The surface that the binder covered on its target, a PilZ domain-containing protein from Acidobacteriota, was a patch of beta strands and adjoining loops, with exposed hydrophobic side chains and some acidic ones nearby. A helical minibinder of 78 residues lay across it, using mainly its third and fourth helices. Every structure and binding outcome described here was computed, and none was measured.

The target's sequence was: MIDFFGRPGEDASDRRSLARVAPASKVWAAVDNETRDEMLGMAEVSDFNGLGLALRGMPGDPVAAAGDRLWVTLIAEEGVIPLRATLVHVRREGVFGLKVDVPGETEQHFLLRLYEHASSRAFDRTRATD

The binder started as: DAREFFEEFEKVISKEVGLTPEEYEEFKKLVSEVEKGSIEGEMEAMRFLVRLFRRAGDTDEDGKELILEFIRIIFRMQ

Modelled complex:
Amino acid sequence: MIDFFGRPGEDASDRRSLARVAPASKVWAAVDNETRDEMLGMAEVSDFNGLGLALRGMPGDPVAAAGDRLWVTLIAEEGVIPLRATLVHVRREGVFGLKVDVPGETEQHFLLRLYEHASSRAFDRTRATD
Amino acid sequence: DAREFFEEFEKVISKEVGLTPEEYEEFKKLVSEVEKGSIEGEMEAMRFLVRLFRRAGDTDEDGKELILEFIRIIFRMQ
């Protein structure tokens, strides 16, 4: 993983190598919509890769639209990290697809740790099946 | 014993972070919900603490770290 946050097209033949993974353990996301000045509540991270995050279980009818700027605080076994993100799309049943905006070093290290733990757990499950 | 822990927790947060009276009453209610094992209360308490963390900004590193510690404690109760 030379550039976890790199451009998707740098290795076109391996675009799928940035696979989305489910977190190793539960990860909550506290979401505020900065664009609309609305507190959206708590959701669960369903899967992620690089800078992409998918959330599920957003409560209520969401006060959000694609392009909105979000504050997203992840709460996980790995720690707690606030992130800035942009809402990419809203799918049915309170499912948000979002992209983390330009993360600093602390945020990058946290996301990398989260991904490594998730990938390691998936790998271990595969080995145990063998 | 969990009750004593949460009473001390409430006091420490109120002192170190400097809650307004309204925030103190809200937090007190949420701590009570957490003591009862309310999943909804736990979620709201973590959300409340995230708001305080954001508000602290760069004012007090010790206060911010205290807030994060309490978020982790509540998270682990689940």
């Amino acid at each position: 993983m030379i550039d976890f946050f790199g451009r998707p097209g740098e290795d076109a033949s391996d675009r799928r190598s940035l696979a989305r993974v489910a977190p190793a353990s539960k990860v909550w996301a506290a979401v505020d919509n900065e664009t609309r000045d609305e507190m959206l509540g708590m959701a669960e991270v369903s899967d992620f890769n690089g800078l992409g995050l998918a959330l599920r279980g957003m409560p209520g009818d969401p006060v959000a639209a694609a392009g909105d700027r979000l504050w997203v605080t992840l709460i996980a076994e790995e720690g707690v990290i606030p992130l800035r993100a942009t809402l990419v799309h809203v799918r049915r049943e309170g499912v948000f697809g979002l992209k983390v905006d330009v993360p600093g070093e602390t945020e990058q290290h946290f996301l990398l740790r989260l991904y490594e733990h998730a990938s390691s757990r998936a790998f271990d499950r595969t080995r145990a099946t063998d | 014993d969990a009750r004593e822990f949460f009473e001390e927790f409430e006091k420490v947060i109120s002192k170190e972070v400097g809650l307004t009276p309204e925030e103190y009453e809200e937090f007190k209610k949420l701590v009570s919900e957490v003591e009862k094992g309310s999943i909804e209360g736990e979620m709201e308490a973590m959300r409340f603490l995230v708001r305080l963390f954001r508000r602290a900004g760069d004012t007090d590193e010790d206060g911010k770290e205290l807030i994060l510690e309490f978020i982790r404690i509540i998270f682990r109760m689940q």

Each design was built on the best so far, the incumbent, and compared with it.

The first design put tyrosine in place of Met43, a residue in the binder's third helix that rested on the target's Trp28 and Met42. What tyrosine did, basically, was reduce predicted binding sharply. No reliable complex emerged, and the starting binder remained the incumbent. A rigid ring may have fitted poorly where a flexible chain had lain.

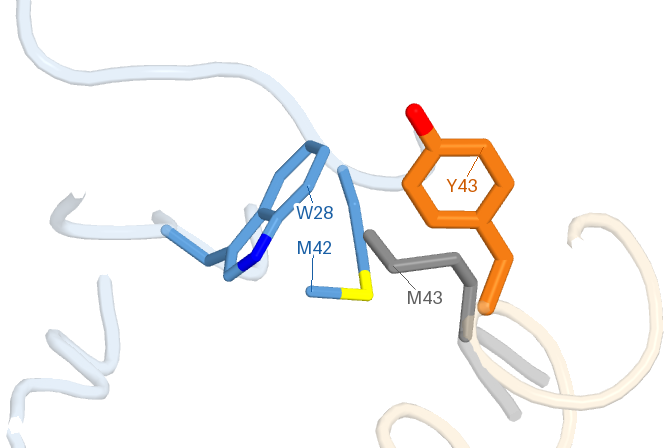
Tyrosine in place of Met43 beside the target's Trp28 and Met42, with the old side chain gray, the new one orange and target residues blue. Each close-up shows one of several predicted models, with close polar atoms joined by dashes; only those that persist from model to model count as bonds in the text.

Next came glutamine in place of Arg54, a third-helix residue that formed a salt bridge with the target's Asp32 and lay against Trp71. Given glutamine, the binder was predicted to bind far worse, and the change was dropped. Its placement on the target became uncertain, plausibly because a neutral amide could not replace the positive charge beside Asp32.

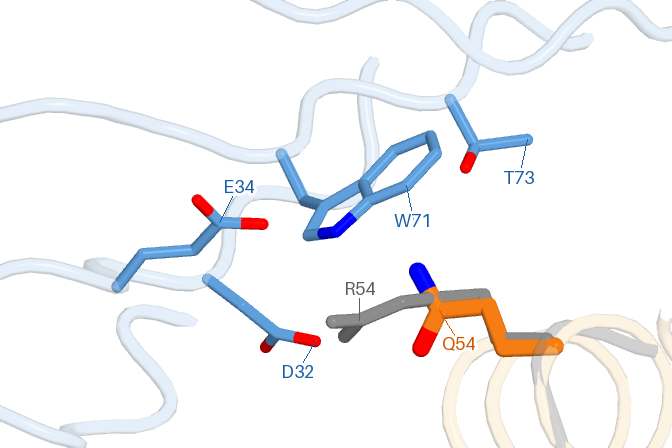
Glutamine in place of Arg54, laid onto the earlier pose, with the target's Asp32, Glu34 and Trp71.

In the fourth helix, leucine was tried in place of Phe75, whose ring touched the target's Trp28, Ile75, Ala76 and Glu77. The computed call was much worse, so phenylalanine stayed. No trustworthy arrangement was found. Leucine, though hydrophobic, probably lacked the reach and flat face needed to cover this patch.

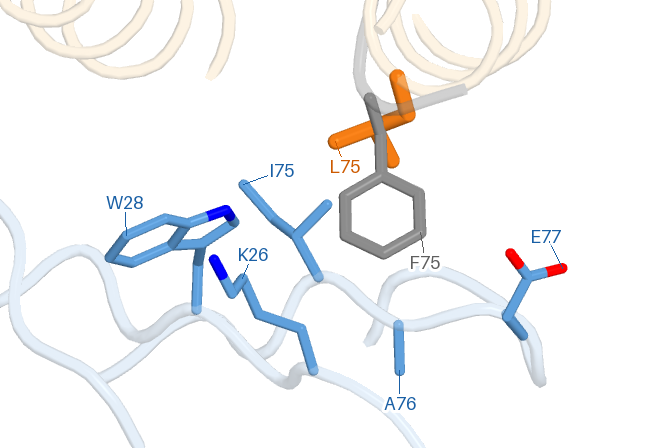
Leucine in place of Phe75, laid onto the earlier pose, with the target's Trp28, Ile75, Ala76 and Glu77.

One design combined lysine in place of Arg51, lysine in place of Arg54 and tyrosine in place of Phe75. Arg51 had leaned on the target's Met39, Arg54 on Asp32 and Trp71, and Phe75 on the patch around Trp28. The predicted consequence was strengthened binding, and all three changes entered the incumbent. Lys51 still touched Met39, while Lys54 kept the old contacts and added a salt bridge to Glu34. Tyr75 retained the ring's packing, extended it to the target's Lys26, and hydrogen-bonded to the backbone of Lys26 and Glu77. The added polar contacts could explain the gain, but no single change could be credited.

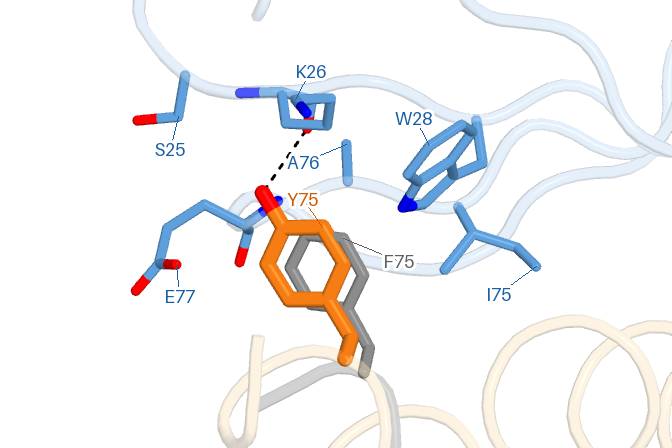
Tyrosine in place of Phe75, with the target's Lys26, Trp28, Ile75, Ala76 and Glu77.

Isoleucine then went in place of Arg47 in the third helix. The arginine had touched the target's Ala30, Met39 and Met42, paired with Asp32 and hydrogen-bonded to the backbone of Leu40. The change was evaluated for its effect on modelled binding, and the call was favorable, making this the incumbent. Ile47 settled against Met39, Gly41 and Met42, and the binder's Phe53 picked up the target's Trp71. A compact hydrophobic group apparently suited the methionines well enough to outweigh the lost polar contacts, perhaps because Lys54 already served Asp32.

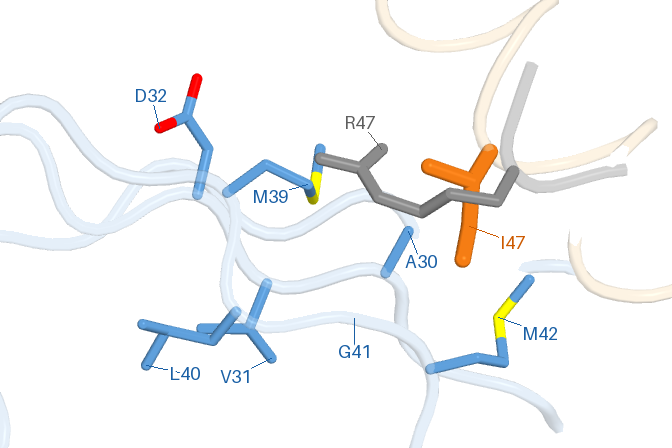
Isoleucine in place of Arg47, with the target's Ala30, Asp32, Met39, Leu40, Gly41 and Met42.

One helical turn along, tryptophan was put in place of Val50, which sat against the target's Ala30, Trp71 and Thr73. What tryptophan produced was far weaker predicted binding, and valine was retained. The binder had no dependable position on the target. The large indole probably could not fit where the helix ran close to the strands.

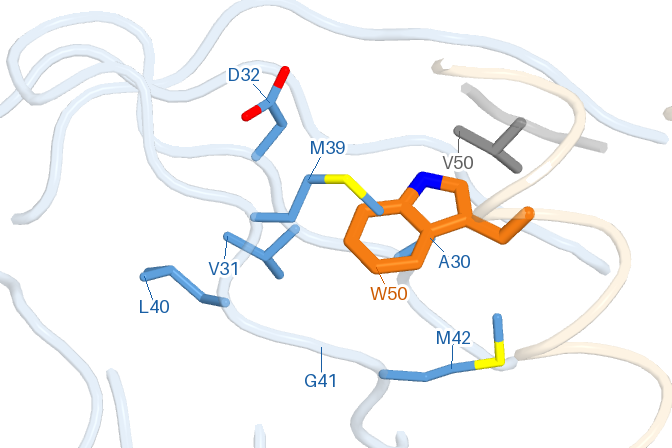
Tryptophan in place of Val50, with the target's Ala30, Asp32 and Met39 among the residues drawn.

Another design had serine in place of Arg72, a fourth-helix residue touching the target's Val80. What serine did, basically, was leave predicted binding about as it was, and the incumbent stood. The shorter side chain only grazed Val80, which suggested that the arginine's contact had contributed little.

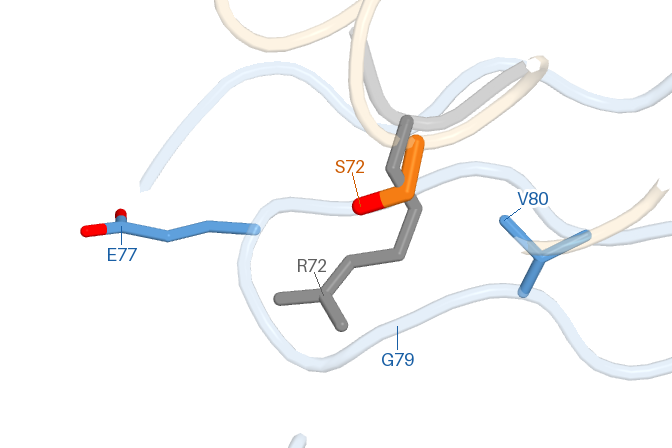
Serine in place of Arg72, near the target's Glu77, Gly79 and Val80.

Next door, proline went in place of Ile71, which had nestled against the target's Ile75 and Val80. With proline, the binder was expected to bind much worse, and it was not kept. Pro71 reached Ile75 but not Val80, and the binder's Tyr75 lost its hydrogen bond to the Glu77 backbone. Proline lacks the amide hydrogen that a helix relies on, so it may have distorted the fourth helix as well as reducing the packing.

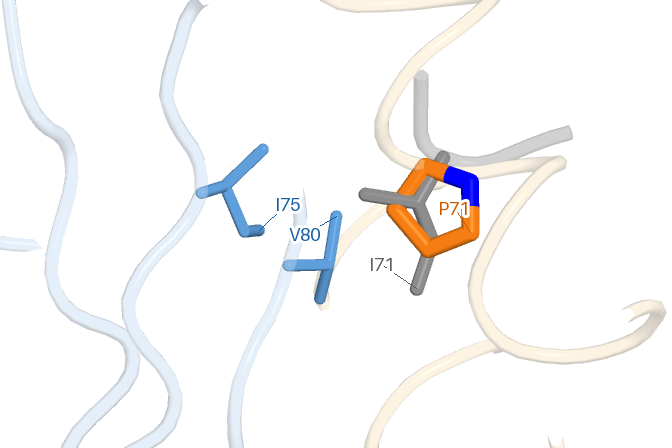
Proline in place of Ile71, with the target's Ile75 and Val80.

Asparagine was then tried in place of Val50, the residue facing the target's Ala30, Trp71 and Thr73. The predicted call was far worse, leaving the incumbent unchanged. No convincing complex formed. Asparagine is close to valine in size, so the likely cost was burying a polar amide. Together with the tryptophan result, this pointed to a site needing something both small and nonpolar.

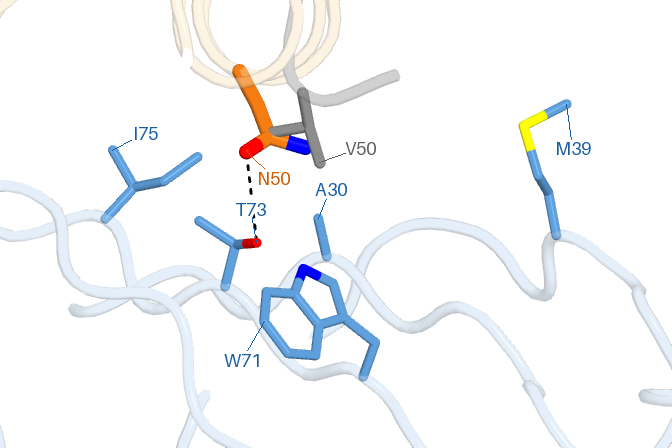
Asparagine in place of Val50, with the target's Ala30, Trp71 and Thr73.

The following design carried glutamine in place of Met43, the binder's contact with the target's Trp28 and Met42. The computed consequence was essentially preserved binding, and methionine stayed. Gln43 still lay on Trp28 but no longer on Met42. Since glutamine was tolerated where tyrosine had not been, a slender, flexible shape seemed to matter more than hydrophobicity.

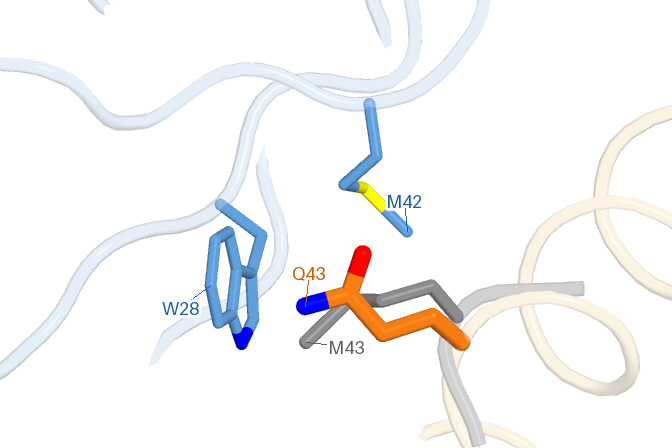
Glutamine in place of Met43, with the target's Trp28 and Met42.

Tryptophan was introduced in place of Lys54, which paired with the target's Asp32 and Glu34 and touched Trp71. On evaluation, the call for predicted binding was strongly unfavorable, so lysine remained. Trp54 touched Trp71 and Pro82, but the salt bridges were gone, as was the contact between the binder's Phe53 and Trp71. As with glutamine here, the missing positive charge was the likeliest cause.

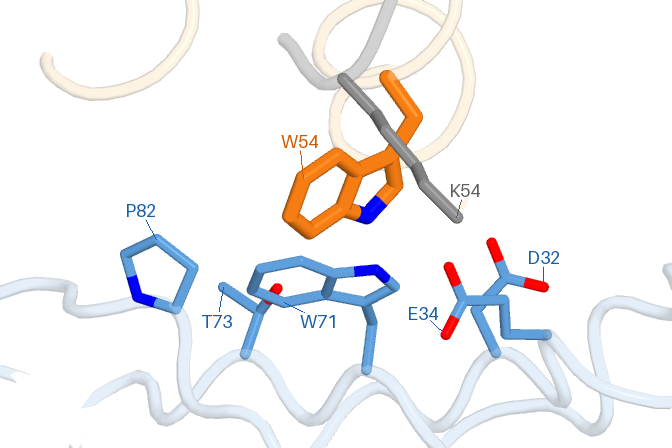
Tryptophan in place of Lys54, with the target's Asp32, Glu34, Trp71 and Pro82.

A combined design brought phenylalanine in place of Met46, glutamate in place of Lys54 and valine in place of Ile71. On the target, Met46 had touched Met42 and Ile75, Lys54 the acidic pair and Trp71, and Ile71 both Ile75 and Val80. What the set produced was far weaker modelled binding, and none of it was kept. No reliable binding arrangement was found. Glutamate facing two acids was an obvious suspect, though the other changes could also have contributed.

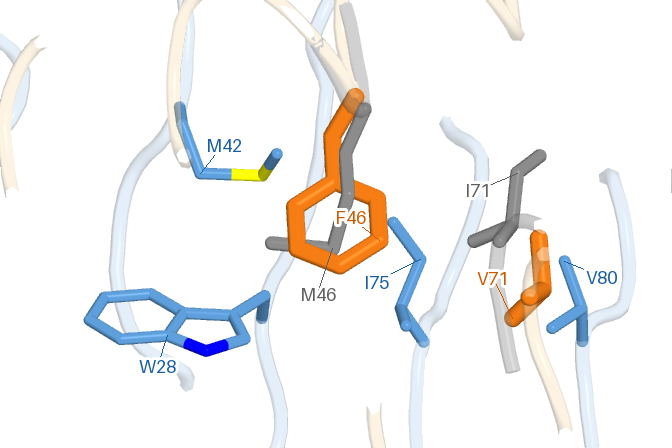
Phenylalanine in place of Met46 and valine in place of Ile71, laid onto the earlier pose, with the target's Trp28, Met42, Ile75 and Val80.

In the binder's first helix, asparagine went in place of Ala2, which had no lasting contact with the target. What asparagine did, basically, was boost predicted binding, and this design became the incumbent. Asn2 made no steady contact either, so the interface did not explain the gain.

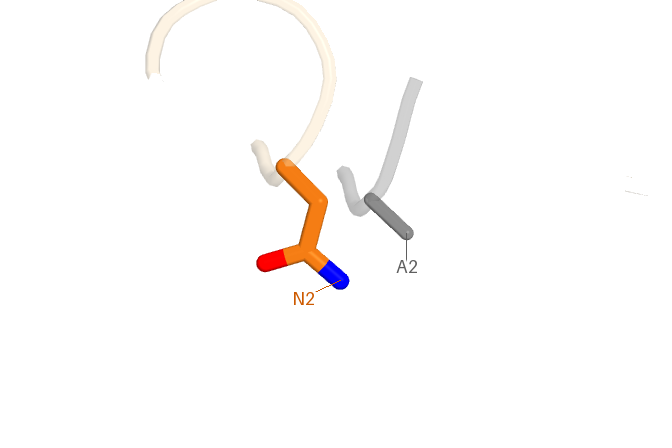
Asparagine in place of Ala2, with no target residue near enough to be drawn.

Then came arginine in place of Lys29, tyrosine in place of Met43 and tyrosine in place of Phe53. Lys29, in the second helix, had no regular contact with the target, whereas Met43 touched Trp28 and Met42, and Phe53 touched Pro82. Given these changes, the binder was predicted to bind worse, and the incumbent held. Arg29 made no steady contact, Tyr43 kept only Trp28, and Tyr53 reached Trp71 as well as Pro82. Tyr43 was suspect from its earlier showing alone, but its share here could not be separated.

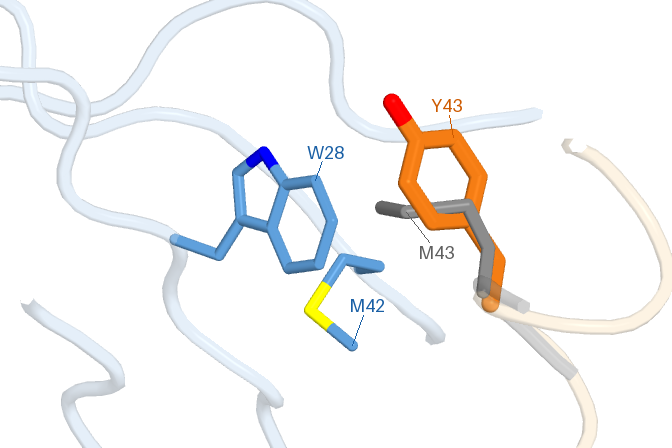
Tyrosine in place of Met43, with the target's Trp28 and Met42.

Leucine was tried in place of Ile47, which lay on the target's Met39, Gly41 and Met42. The modelled call was worse, so isoleucine stayed. Leu47 kept Met39 and Gly41, but both it and the binder's Met46 lost touch with Met42. Because the two side chains are isomers, the position of the branch probably mattered to the fit.

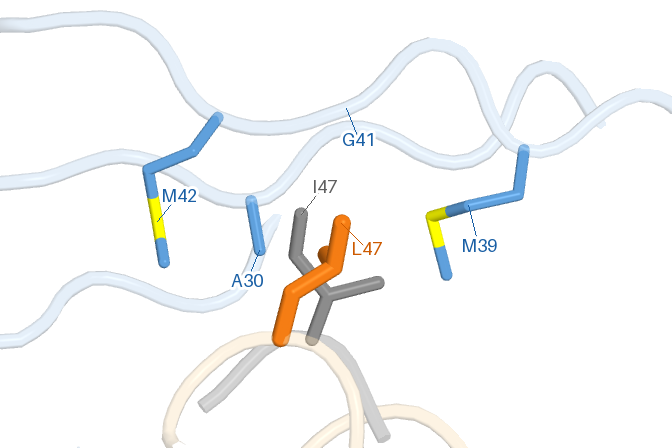
Leucine in place of Ile47, with the target's Ala30, Met39, Gly41 and Met42.

A further design joined isoleucine in place of Met46, leucine in place of Ile47 and tyrosine in place of Phe53. On the target, the old residues had touched Met42 and Ile75, the stretch from Met39 to Met42, and Pro82, respectively. The predicted consequence was greatly weakened binding, and the set was discarded. Each new residue kept those contacts, with Ile46 adding Trp28, Leu47 adding Ala30 and Tyr53 adding Trp71, while the binder's Gln78 gained packing on Trp28. However, the binder's Val50 lost Ala30, Leu68 lost Val80, and Tyr75 lost its bond to the Glu77 backbone. Local gains may have shifted the helices at the expense of the wider fit.

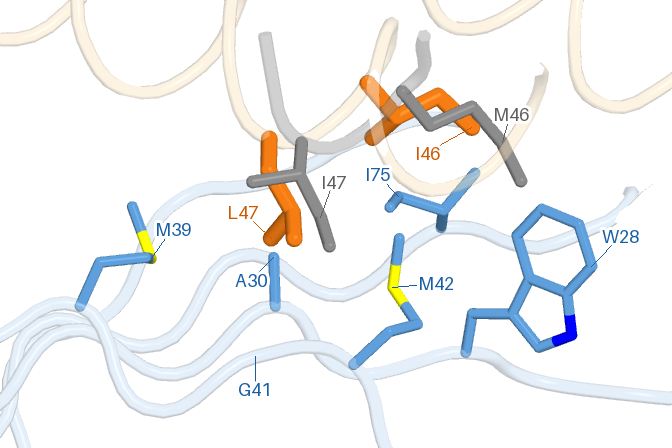
Leucine in place of Ile47 and isoleucine in place of Met46, with the target's Trp28, Ala30, Met39, Met42 and Ile75.

The best design overall carried Asn2, Ile47, Lys51, Lys54 and Tyr75. It was predicted to bind far better than the starting binder, with a confidently modelled interface.

Its sequence was: DNREFFEEFEKVISKEVGLTPEEYEEFKKLVSEVEKGSIEGEMEAMIFLVKLFKRAGDTDEDGKELILEFIRIIYRMQ

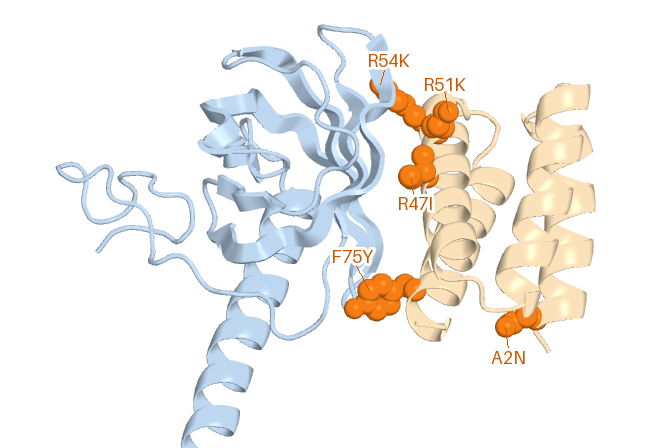
The final complex, with the target pale blue, the binder pale orange and side chains that differ from the start as orange spheres.

For this target, the predictions favored a closely fitted hydrophobic core with polar anchors beside it. In the binder's third helix, that meant isoleucine at 47 against the target's Met39, Gly41 and Met42, a small nonpolar residue at 50 over Ala30 and Thr73, a positive charge at 54 facing Asp32 and Glu34, and a slender chain at 43 on Trp28. In the fourth helix, they favored isoleucine at 71 against the target's Ile75 and Val80, and an aromatic ring at 75, with tyrosine able to hydrogen-bond to the target's backbone. The binder's Met46, Lys51, Phe53, Leu68 and Gln78 completed the interface but were never tested singly. The predictions argued against tyrosine at 43, leucine at 47 or 75, bulk or polarity at 50, proline at 71, and giving up the positive charge at 54.